# Reading a minibinder interface on the thioesterase PaaI

An arginine stands out on one helix of the target, offering a positive charge and a long packing surface in a site rich in acidic residues. The target is hydroxyphenylacetyl-CoA thioesterase PaaI from Pseudomonadota, and the binder is a 64-residue miniprotein.

Target sequence: MTTNPTTDTLDPDALARMTAQTMYEADACSRALGIEIVDVRAGYACLRMPVRADFLNGHQICHGGLIFTLADSTFAFACNSYNVNTVAAGCSIEYLRPVHGGDVLTAEATEQTRSGRHGIYDIRVTNRAGETVAMFRGKSAQIKGTVIPEDR

Starting binder: MDELLRKAEDALRNGQYSLAFIYAYRLKKQGRREEARKVIDRVNREGKFPSDFFYKAFLEFKNQ

Co-folded model of the target and the binder:
Amino acid sequence: MTTNPTTDTLDPDALARMTAQTMYEADACSRALGIEIVDVRAGYACLRMPVRADFLNGHQICHGGLIFTLADSTFAFACNSYNVNTVAAGCSIEYLRPVHGGDVLTAEATEQTRSGRHGIYDIRVTNRAGETVAMFRGKSAQIKGTVIPEDR
Amino acid sequence: MDELLRKAEDALRNGQYSLAFIYAYRLKKQGRREEARKVIDRVNREGKFPSDFFYKAFLEFKNQ
């Protein structure tokens, strides 16, 4: 058995952080929305998003689609944290509290299980006061390839 | 132009600085220190790391 001294020898959390940065640099959507990575570890991601005035709907609360985008992005960073290309197979979101302009949302994804090429992740979205504003569950599917291109 | 150096140059052109750093590290592992140093110098000069998280991730990767 021949070992690969690059990604094969990385600490899993160091690999996760490097993978996340590689993804983030290619993620124009997250960057455009002001979504920032707080932390990424194997099977875990924490992102945050300030709620700008142009995120508000006609009722002066944050559009649910932008809350979804934050949760979905956080899910993506968590499930791709093993450097295996991973896509969403399905998801659901429950909106629990309105979100007002000037708030800062924090989304935290935790892996519940991985079985074969599939995973289940729960994402809790909290406001600046620490109140849960949304809960998201993602079903992931690993596909061919790696996020960081393999060394040849 | 060899594939690894070309990938590093392409990553730099596209603003993919974490990827450019990874290719530079691979150049270093192949004993190609001067080529790696030139890529790393560009990443450090042009690759802005907006938070301590990203800079720490590069240091951890570099030290592996």

All structures and binding effects here are computed, not measured. The binder starts with its second and fourth helices against the target, and that arginine, Arg17, meets binder Phe53, Ala57 and Glu60. Each step mutates the parent sequence, meaning the best design so far, and is compared with it.

## Step 1. Q16E/F49S/E60L

In silico, Q16E/F49S/E60L should lower affinity for the target. Binder Gln16 and Phe49 are loop residues that only graze the target, but Glu60 on helix 4 forms a salt bridge with target Arg17. Leucine cannot supply that charge, a plausible cost, although the variant has no reliable pose to inspect.

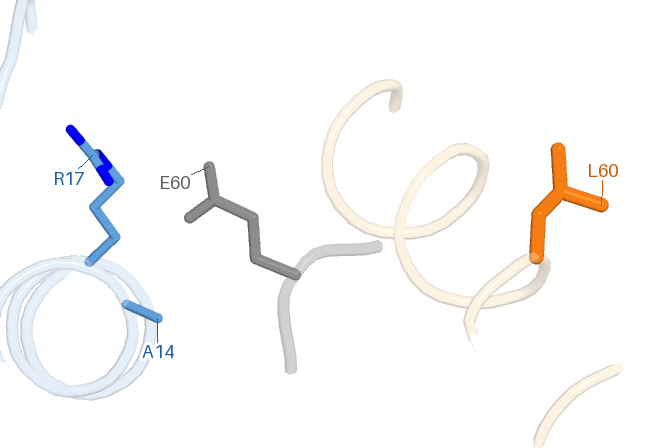
E60L near target Ala14 and Arg17, overlaid on the parent pose, with the old side chain gray, the new one orange and target residues blue. The close-ups each come from a single predicted structure, whose polar contacts are dashed; the text follows the consensus of the predictions, so the two can differ.

## Step 2. E3M/S18E/R26Q

With E3M/S18E/R26Q, binding is expected to decrease, and the pose becomes uncertain. Binder Glu3 has no steady contact. On helix 2, Ser18 hydrogen-bonds to target Thr22 and Glu25, and Arg26 to the backbone of target Pro149 and Glu150. Adding a negative charge and removing a positive one probably suits these acidic surroundings poorly.

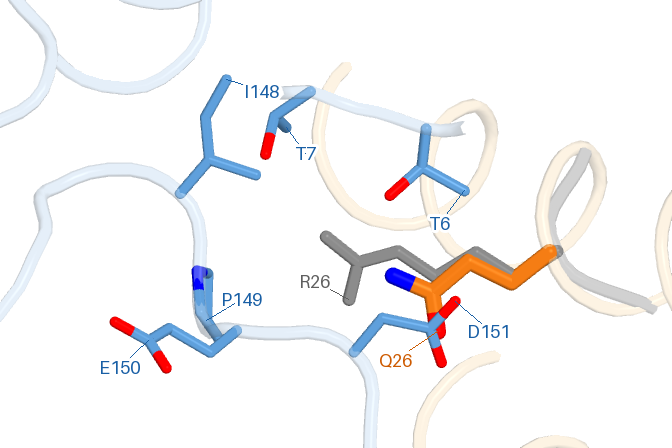
R26Q overlaid on the parent pose, near target Pro149, Glu150 and Asp151.

## Step 3. Q16K/R26E/F54H

Here Q16K/R26E/F54H lowers predicted binding, leaving no dependable pose. Binder Gln16 is peripheral, but R26E reverses a charge beside target Glu150 and Asp151. F54H makes the ring lying against target Gln21, Tyr24 and Ile37 smaller and more polar. Either could hurt.

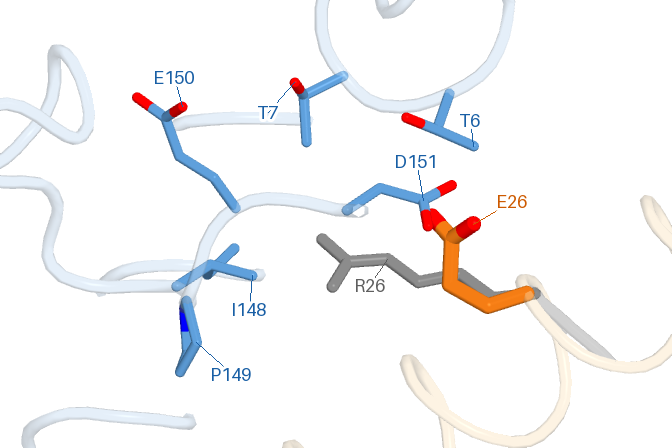
R26E overlaid on the parent pose, near target Glu150 and Asp151.

## Step 4. F61Y

Once F61Y is made, the binder is predicted to grip about as tightly as the parent sequence does. On helix 4, Tyr61 keeps the packing against target Leu10 and Met18, reaches Thr7 and hydrogen-bonds to Thr6. Gains and losses elsewhere, including the lost bond from binder Ser18 to target Thr22, may cancel the benefit. The mutation is not kept.

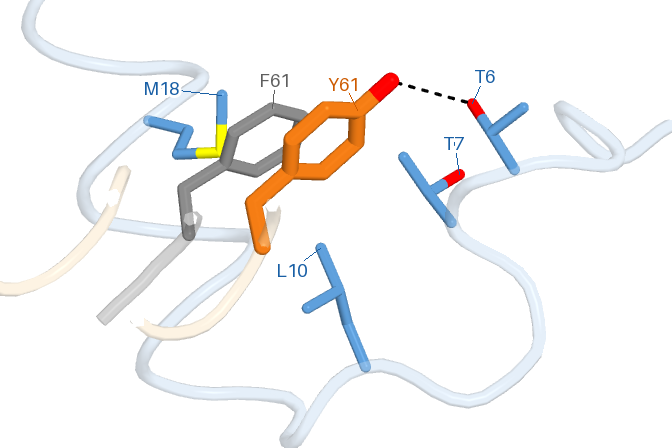
F61Y with target Thr6, Thr7, Leu10 and Met18.

## Step 5. S51F/F58R/F61Y

In silico, S51F/F58R/F61Y should raise affinity. In the binder's loop, Ser51 only brushes target Ile37, whereas Phe51 rests on Tyr24, Glu36 and Ile37. On helix 4, Arg58 lies along target Met18 and Gln21, where Phe58 scarcely reached Met18. Tyr61 keeps the phenylalanine's contacts, and binder Phe21 now meets target Met18. This step cannot apportion the credit, and all three mutations enter the parent sequence.

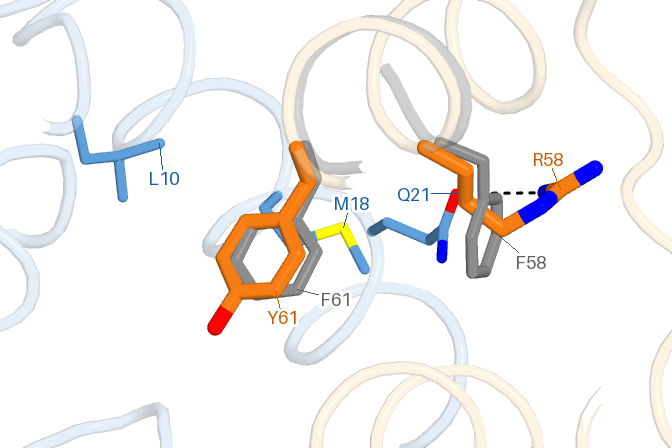
F61Y and F58R with target Leu10, Met18 and Gln21.

## Step 6. A57S/E60D/N63G

With A57S/E60D/N63G, binding is expected to fall sharply, and no pose is trustworthy. Binder Ala57 packs against target Arg17, and Glu60 pairs with its charge. Aspartate may be too short to do the same. Asn63 makes no steady contact, but all three replacements tend to weaken a helix, so helix 4 itself may suffer.

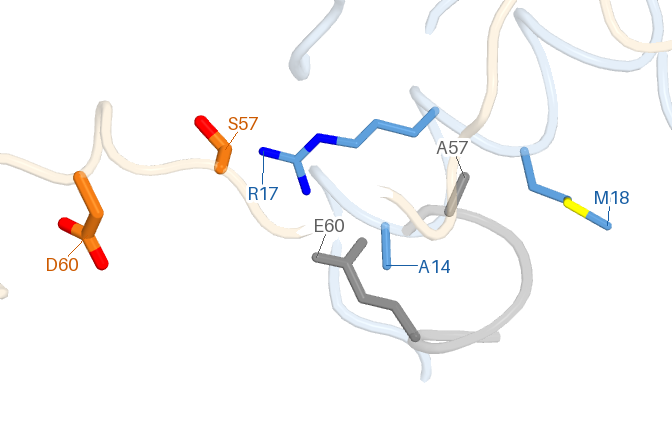
E60D and A57S overlaid on the parent pose, near target Ala14, Arg17 and Met18.

## Step 7. F21Y/F51N/F54H

Here F21Y/F51N/F54H weakens modelled binding and leaves the placement uncertain. In the parent sequence, Phe21 contacts target Met18, while Phe51 and Phe54 share Tyr24 and Ile37. Each replacement is more polar. F54H has now appeared in two weaker variants, which makes it a suspect without isolating it.

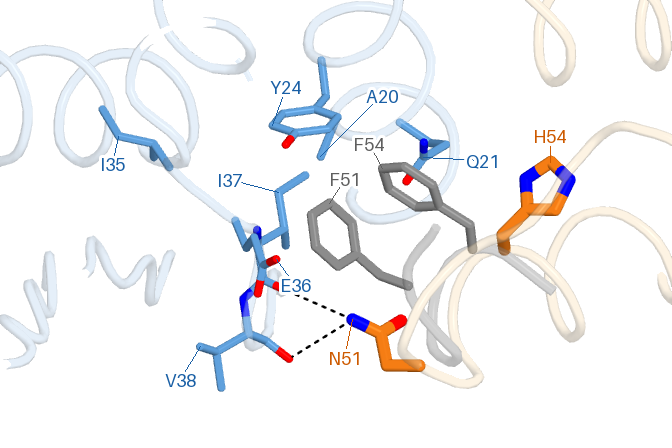
F54H and F51N with target Gln21, Tyr24, Glu36 and Ile37.

## Step 8. I22R

Once I22R is made, the binder is predicted to grip far more loosely, with no reliable pose. Binder Ile22 on helix 2 sits against target Met18 and Ile148. Arginine brings a charge to this hydrophobic contact, where shedding its water is probably too costly.

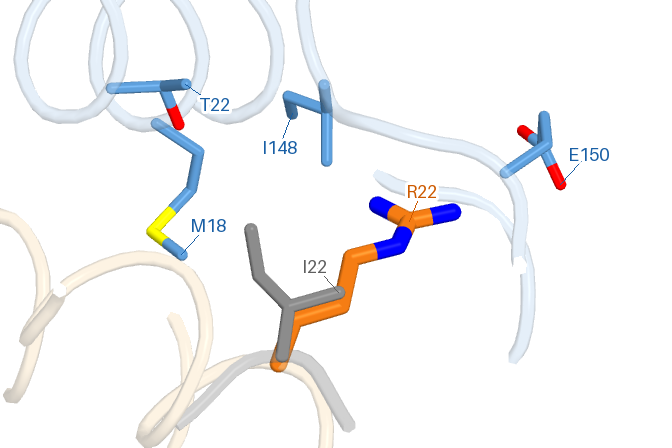
I22R with target Met18, Thr22, Ile148 and Glu150.

## Step 9. F51H

In silico, F51H should raise affinity greatly. Binder His51 keeps the contact with target Glu36 but gives up Tyr24 and Ile37. Meanwhile, binder Ser18 gains a hydrogen bond to the backbone of target Thr22, and binder Phe53 reaches target Asp39. A smaller, more polar loop residue may let its neighbours settle better. His51 joins the parent sequence.

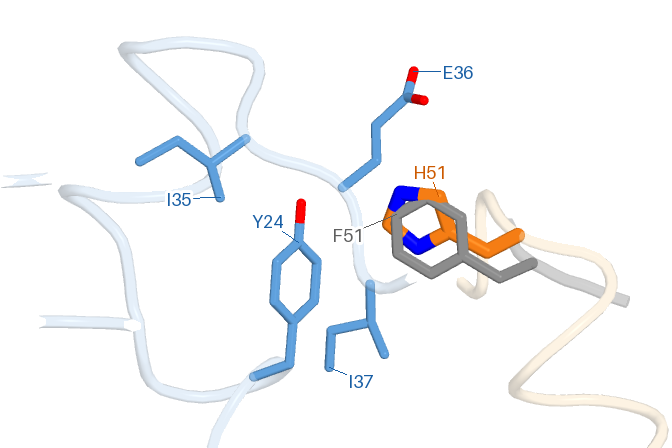
F51H with target Tyr24, Glu36 and Ile37.

## Step 10. Y17F/Y23H/P50T

With Y17F/Y23H/P50T, binding is expected to drop steeply, and the pose is unresolved. Binder Tyr17 bonds to target Glu25 through its backbone, which phenylalanine could also do. Binder Tyr23 and Pro50 only skim target Pro149 and Tyr24, respectively. These contacts do not explain the loss.

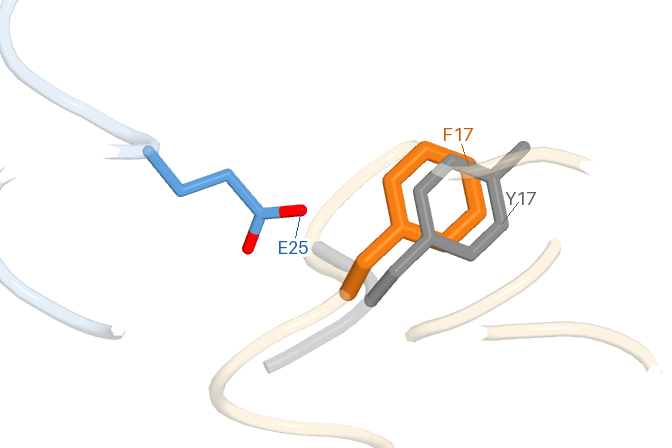
Y17F overlaid on the parent pose, near target Glu25.

## Step 11. Y23I/A57W/Q64R

Here Y23I/A57W/Q64R greatly reduces predicted binding. Binder Trp57 spreads over target Ala14, Arg17 and Met18, where alanine met only Arg17. Ile23 loses a faint contact with target Pro149, and Arg64 gives up Gln64's hold on target Leu10 and the Asp11 backbone. The pose shifts, and binder Tyr17 and Ser18 lose some hydrogen bonds. The bulky tryptophan may be levering the binder out of position.

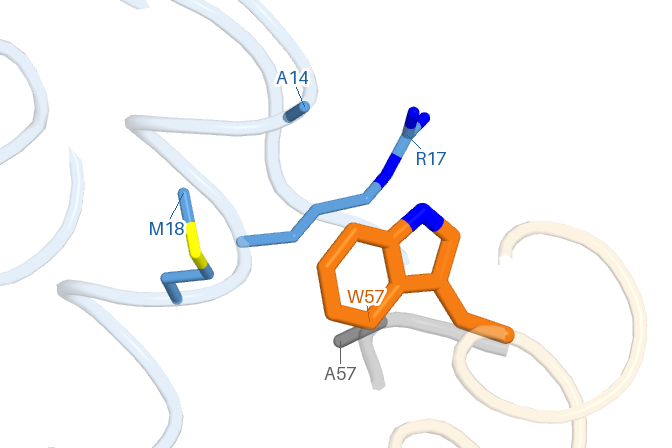
A57W with target Ala14, Arg17 and Met18.

## Step 12. I22R

Once I22R is made in the His51 background, the predicted grip is again far looser, with no settled pose. The changed loop does not rescue it, which supports the inference that target Met18 and Ile148 prefer a nonpolar partner.

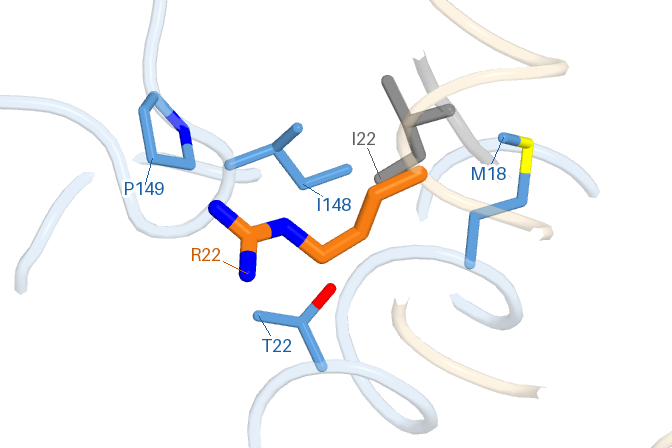
I22R with target Met18, Thr22, Ile148 and Pro149.

## Step 13. F53R

In silico, F53R should lower affinity severely, and the variant cannot be placed reliably. Binder Phe53 on helix 4 fits between target Arg17 and Ala20 on a helix and Ile37, Asp39 and Val40 on a strand. Arginine might pair with Asp39, but it probably fills this largely nonpolar space poorly and repels Arg17.

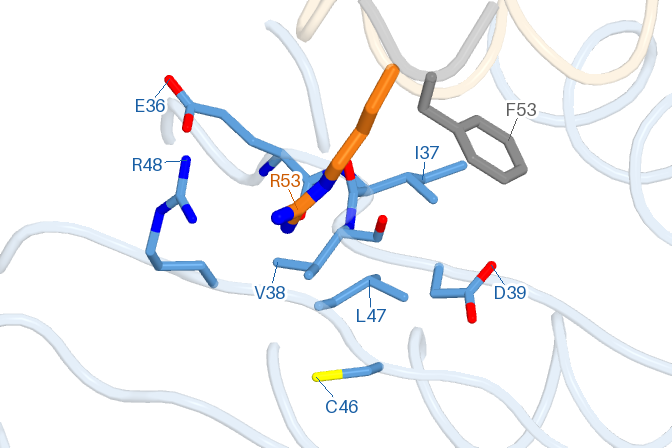
F53R overlaid on the parent pose, near target Ile37, Val38 and Asp39.

## Step 14. S18Q

With S18Q, binding is expected to decrease greatly. Binder Ser18 hydrogen-bonds to target Gln21 and Thr22, and through its backbone to Glu25. The variant adopts a different pose, with Gln18 against target Tyr24, Glu36 and Ile37 and bonded to the Ile37 backbone. The original niche seems too tight for the longer side chain.

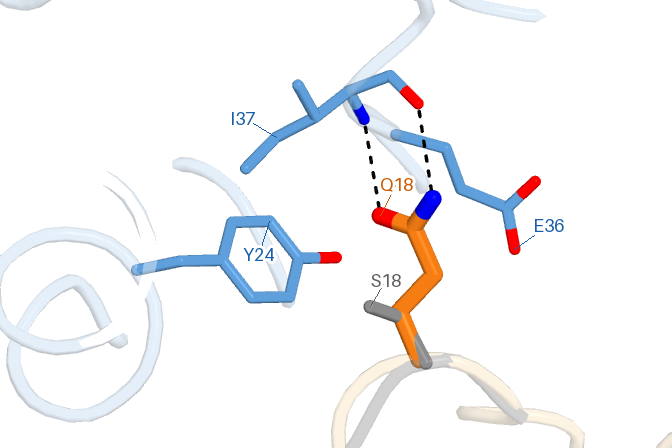
S18Q with target Tyr24, Glu36 and Ile37, the old binder overlaid on the new pose.

## Step 15. R26E/R58I/E60I

Here R26E/R58I/E60I cuts modelled binding sharply and yields no credible pose. Binder Arg26's bonds to the target's C-terminal loop, Arg58's hydrogen bond to target Gln21 and Glu60's salt bridge with target Arg17 all depend on groups that are removed. Their separate costs are unknown.

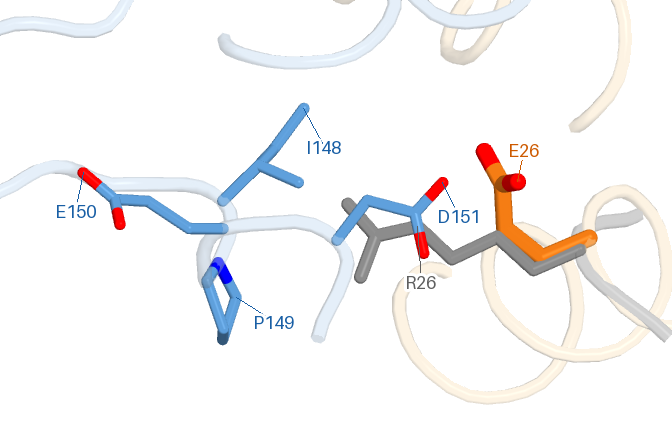
R26E overlaid on the parent pose, near target Pro149, Glu150 and Asp151.

## Step 16. R58Y

Once R58Y is made, the binder is predicted to hold on far more weakly, in no well-defined pose. Binder Arg58 lies along target Met18 and both packs against and hydrogen-bonds to Gln21. A rigid ring probably cannot follow that path, consistent with the marginal contact of the original Phe58.

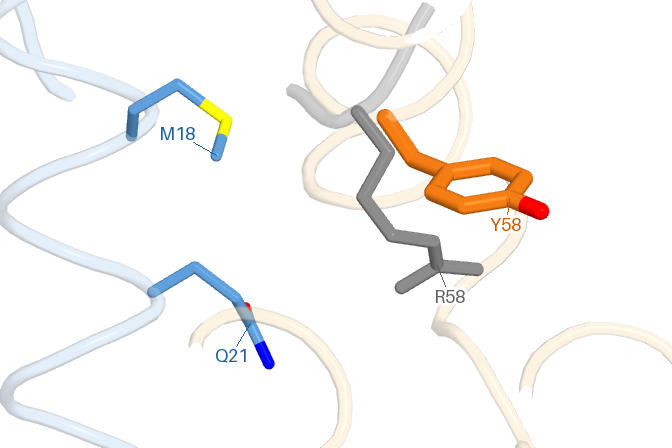
R58Y with target Met18 and Gln21.

## Step 17. K7N/E60A/Q64M

In silico, K7N/E60A/Q64M should lower affinity substantially. Binder Asn7 loses a glancing contact with target Arg152, and Ala60 loses the salt bridge with Arg17. Met64 still meets target Leu10 but no longer bonds to the Asp11 backbone, and binder Arg58 leaves target Met18. The lost polar contacts are likely causes, though neither is tested alone.

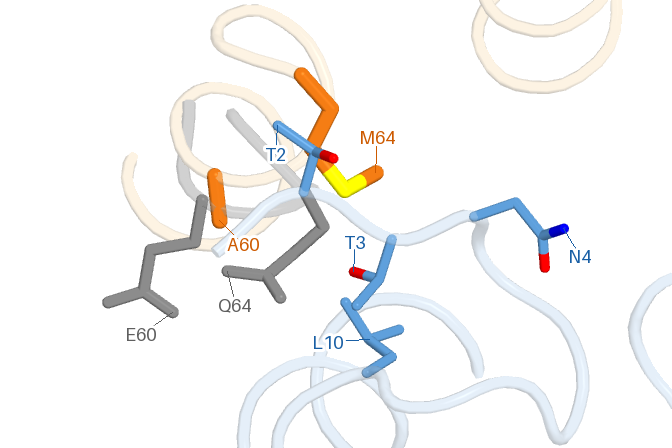
Q64M and E60A near target Asn4 and Leu10, the old binder overlaid on the new pose.

## Step 18. A57Y

With A57Y, binding is expected to decline steeply, and the pose is again uncertain. Binder Ala57 lies directly against target Arg17. This single mutation suggests there is too little room for a ring, in keeping with the shifted pose of the Trp57 variant.

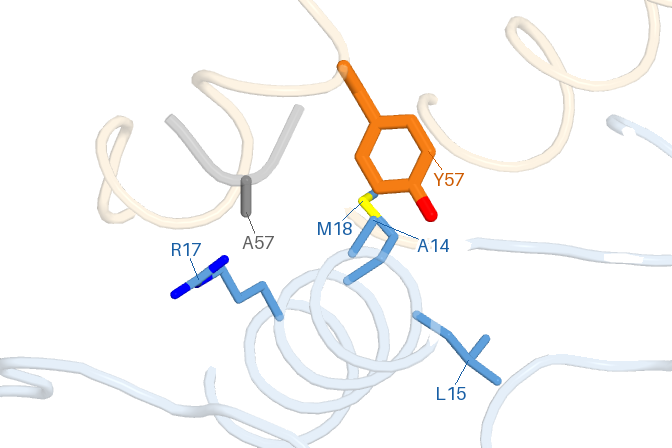
A57Y overlaid on the parent pose, near target Ala14, Arg17 and Met18.

## Step 19. H51S

Here H51S raises predicted binding. Binder Ser51 gives up target Glu36 and only brushes Ile37. Binder Glu60 gains packing against target Ala14, though it also nears the like charge of Asp11. The contacts do not clearly explain the gain, but the trend from phenylalanine through histidine to serine suggests that bulk is unhelpful here. The mutation is kept.

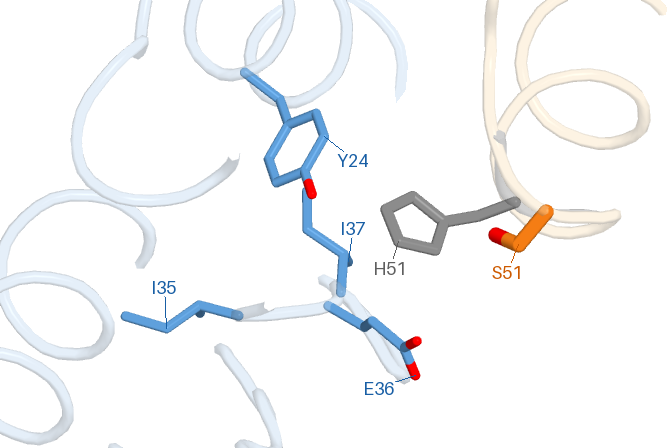
H51S with target Tyr24, Glu36 and Ile37.

## What this target wants

The best design comes from step 19, with a confidently modelled interface and far stronger predicted binding than the start.

Final binder: MDELLRKAEDALRNGQYSLAFIYAYRLKKQGRREEARKVIDRVNREGKFPSDFFYKARLEYKNQ

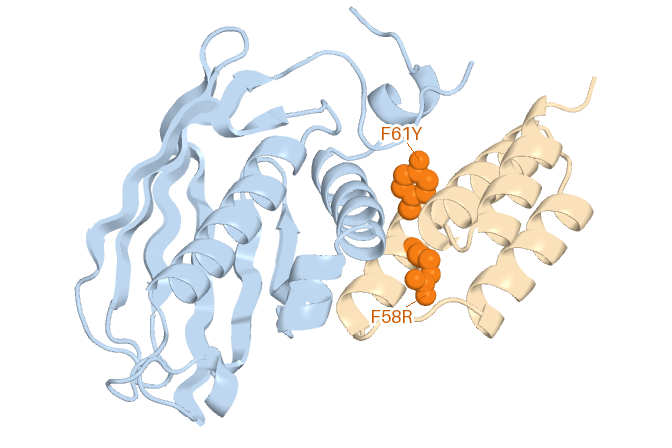
The final complex, with the target pale blue, the binder pale orange and side chains that differ from the start as orange spheres.

Position 51 has returned to serine, so the net change is F58R/F61Y. Since F61Y alone leaves predicted binding level, Arg58 is the likely source of the gain, perhaps with help from Tyr61.

The predictions favor a hydrophobic core: binder Ile22 against target Met18 and Ile148, and Phe53 between the target's helix and strand. Aromatic rings at binder positions 21, 54 and 61 complete it, on less direct evidence. Binder position 58 suits a long, flexible hydrogen-bond donor that reaches target Gln21. Small residues are favored at binder positions 18, 51 and 57.

Judging from combined mutations only, the predictions also favor keeping binder Arg26 beside the acidic C-terminal loop, Glu60 opposite target Arg17 and Gln64 near the Asp11 backbone. They disfavor arginine at 22 or 53, a longer side chain at 18 and rings at 57 or 58. Extra contacts alone are a poor guide, since added bulk can come with a looser predicted grip.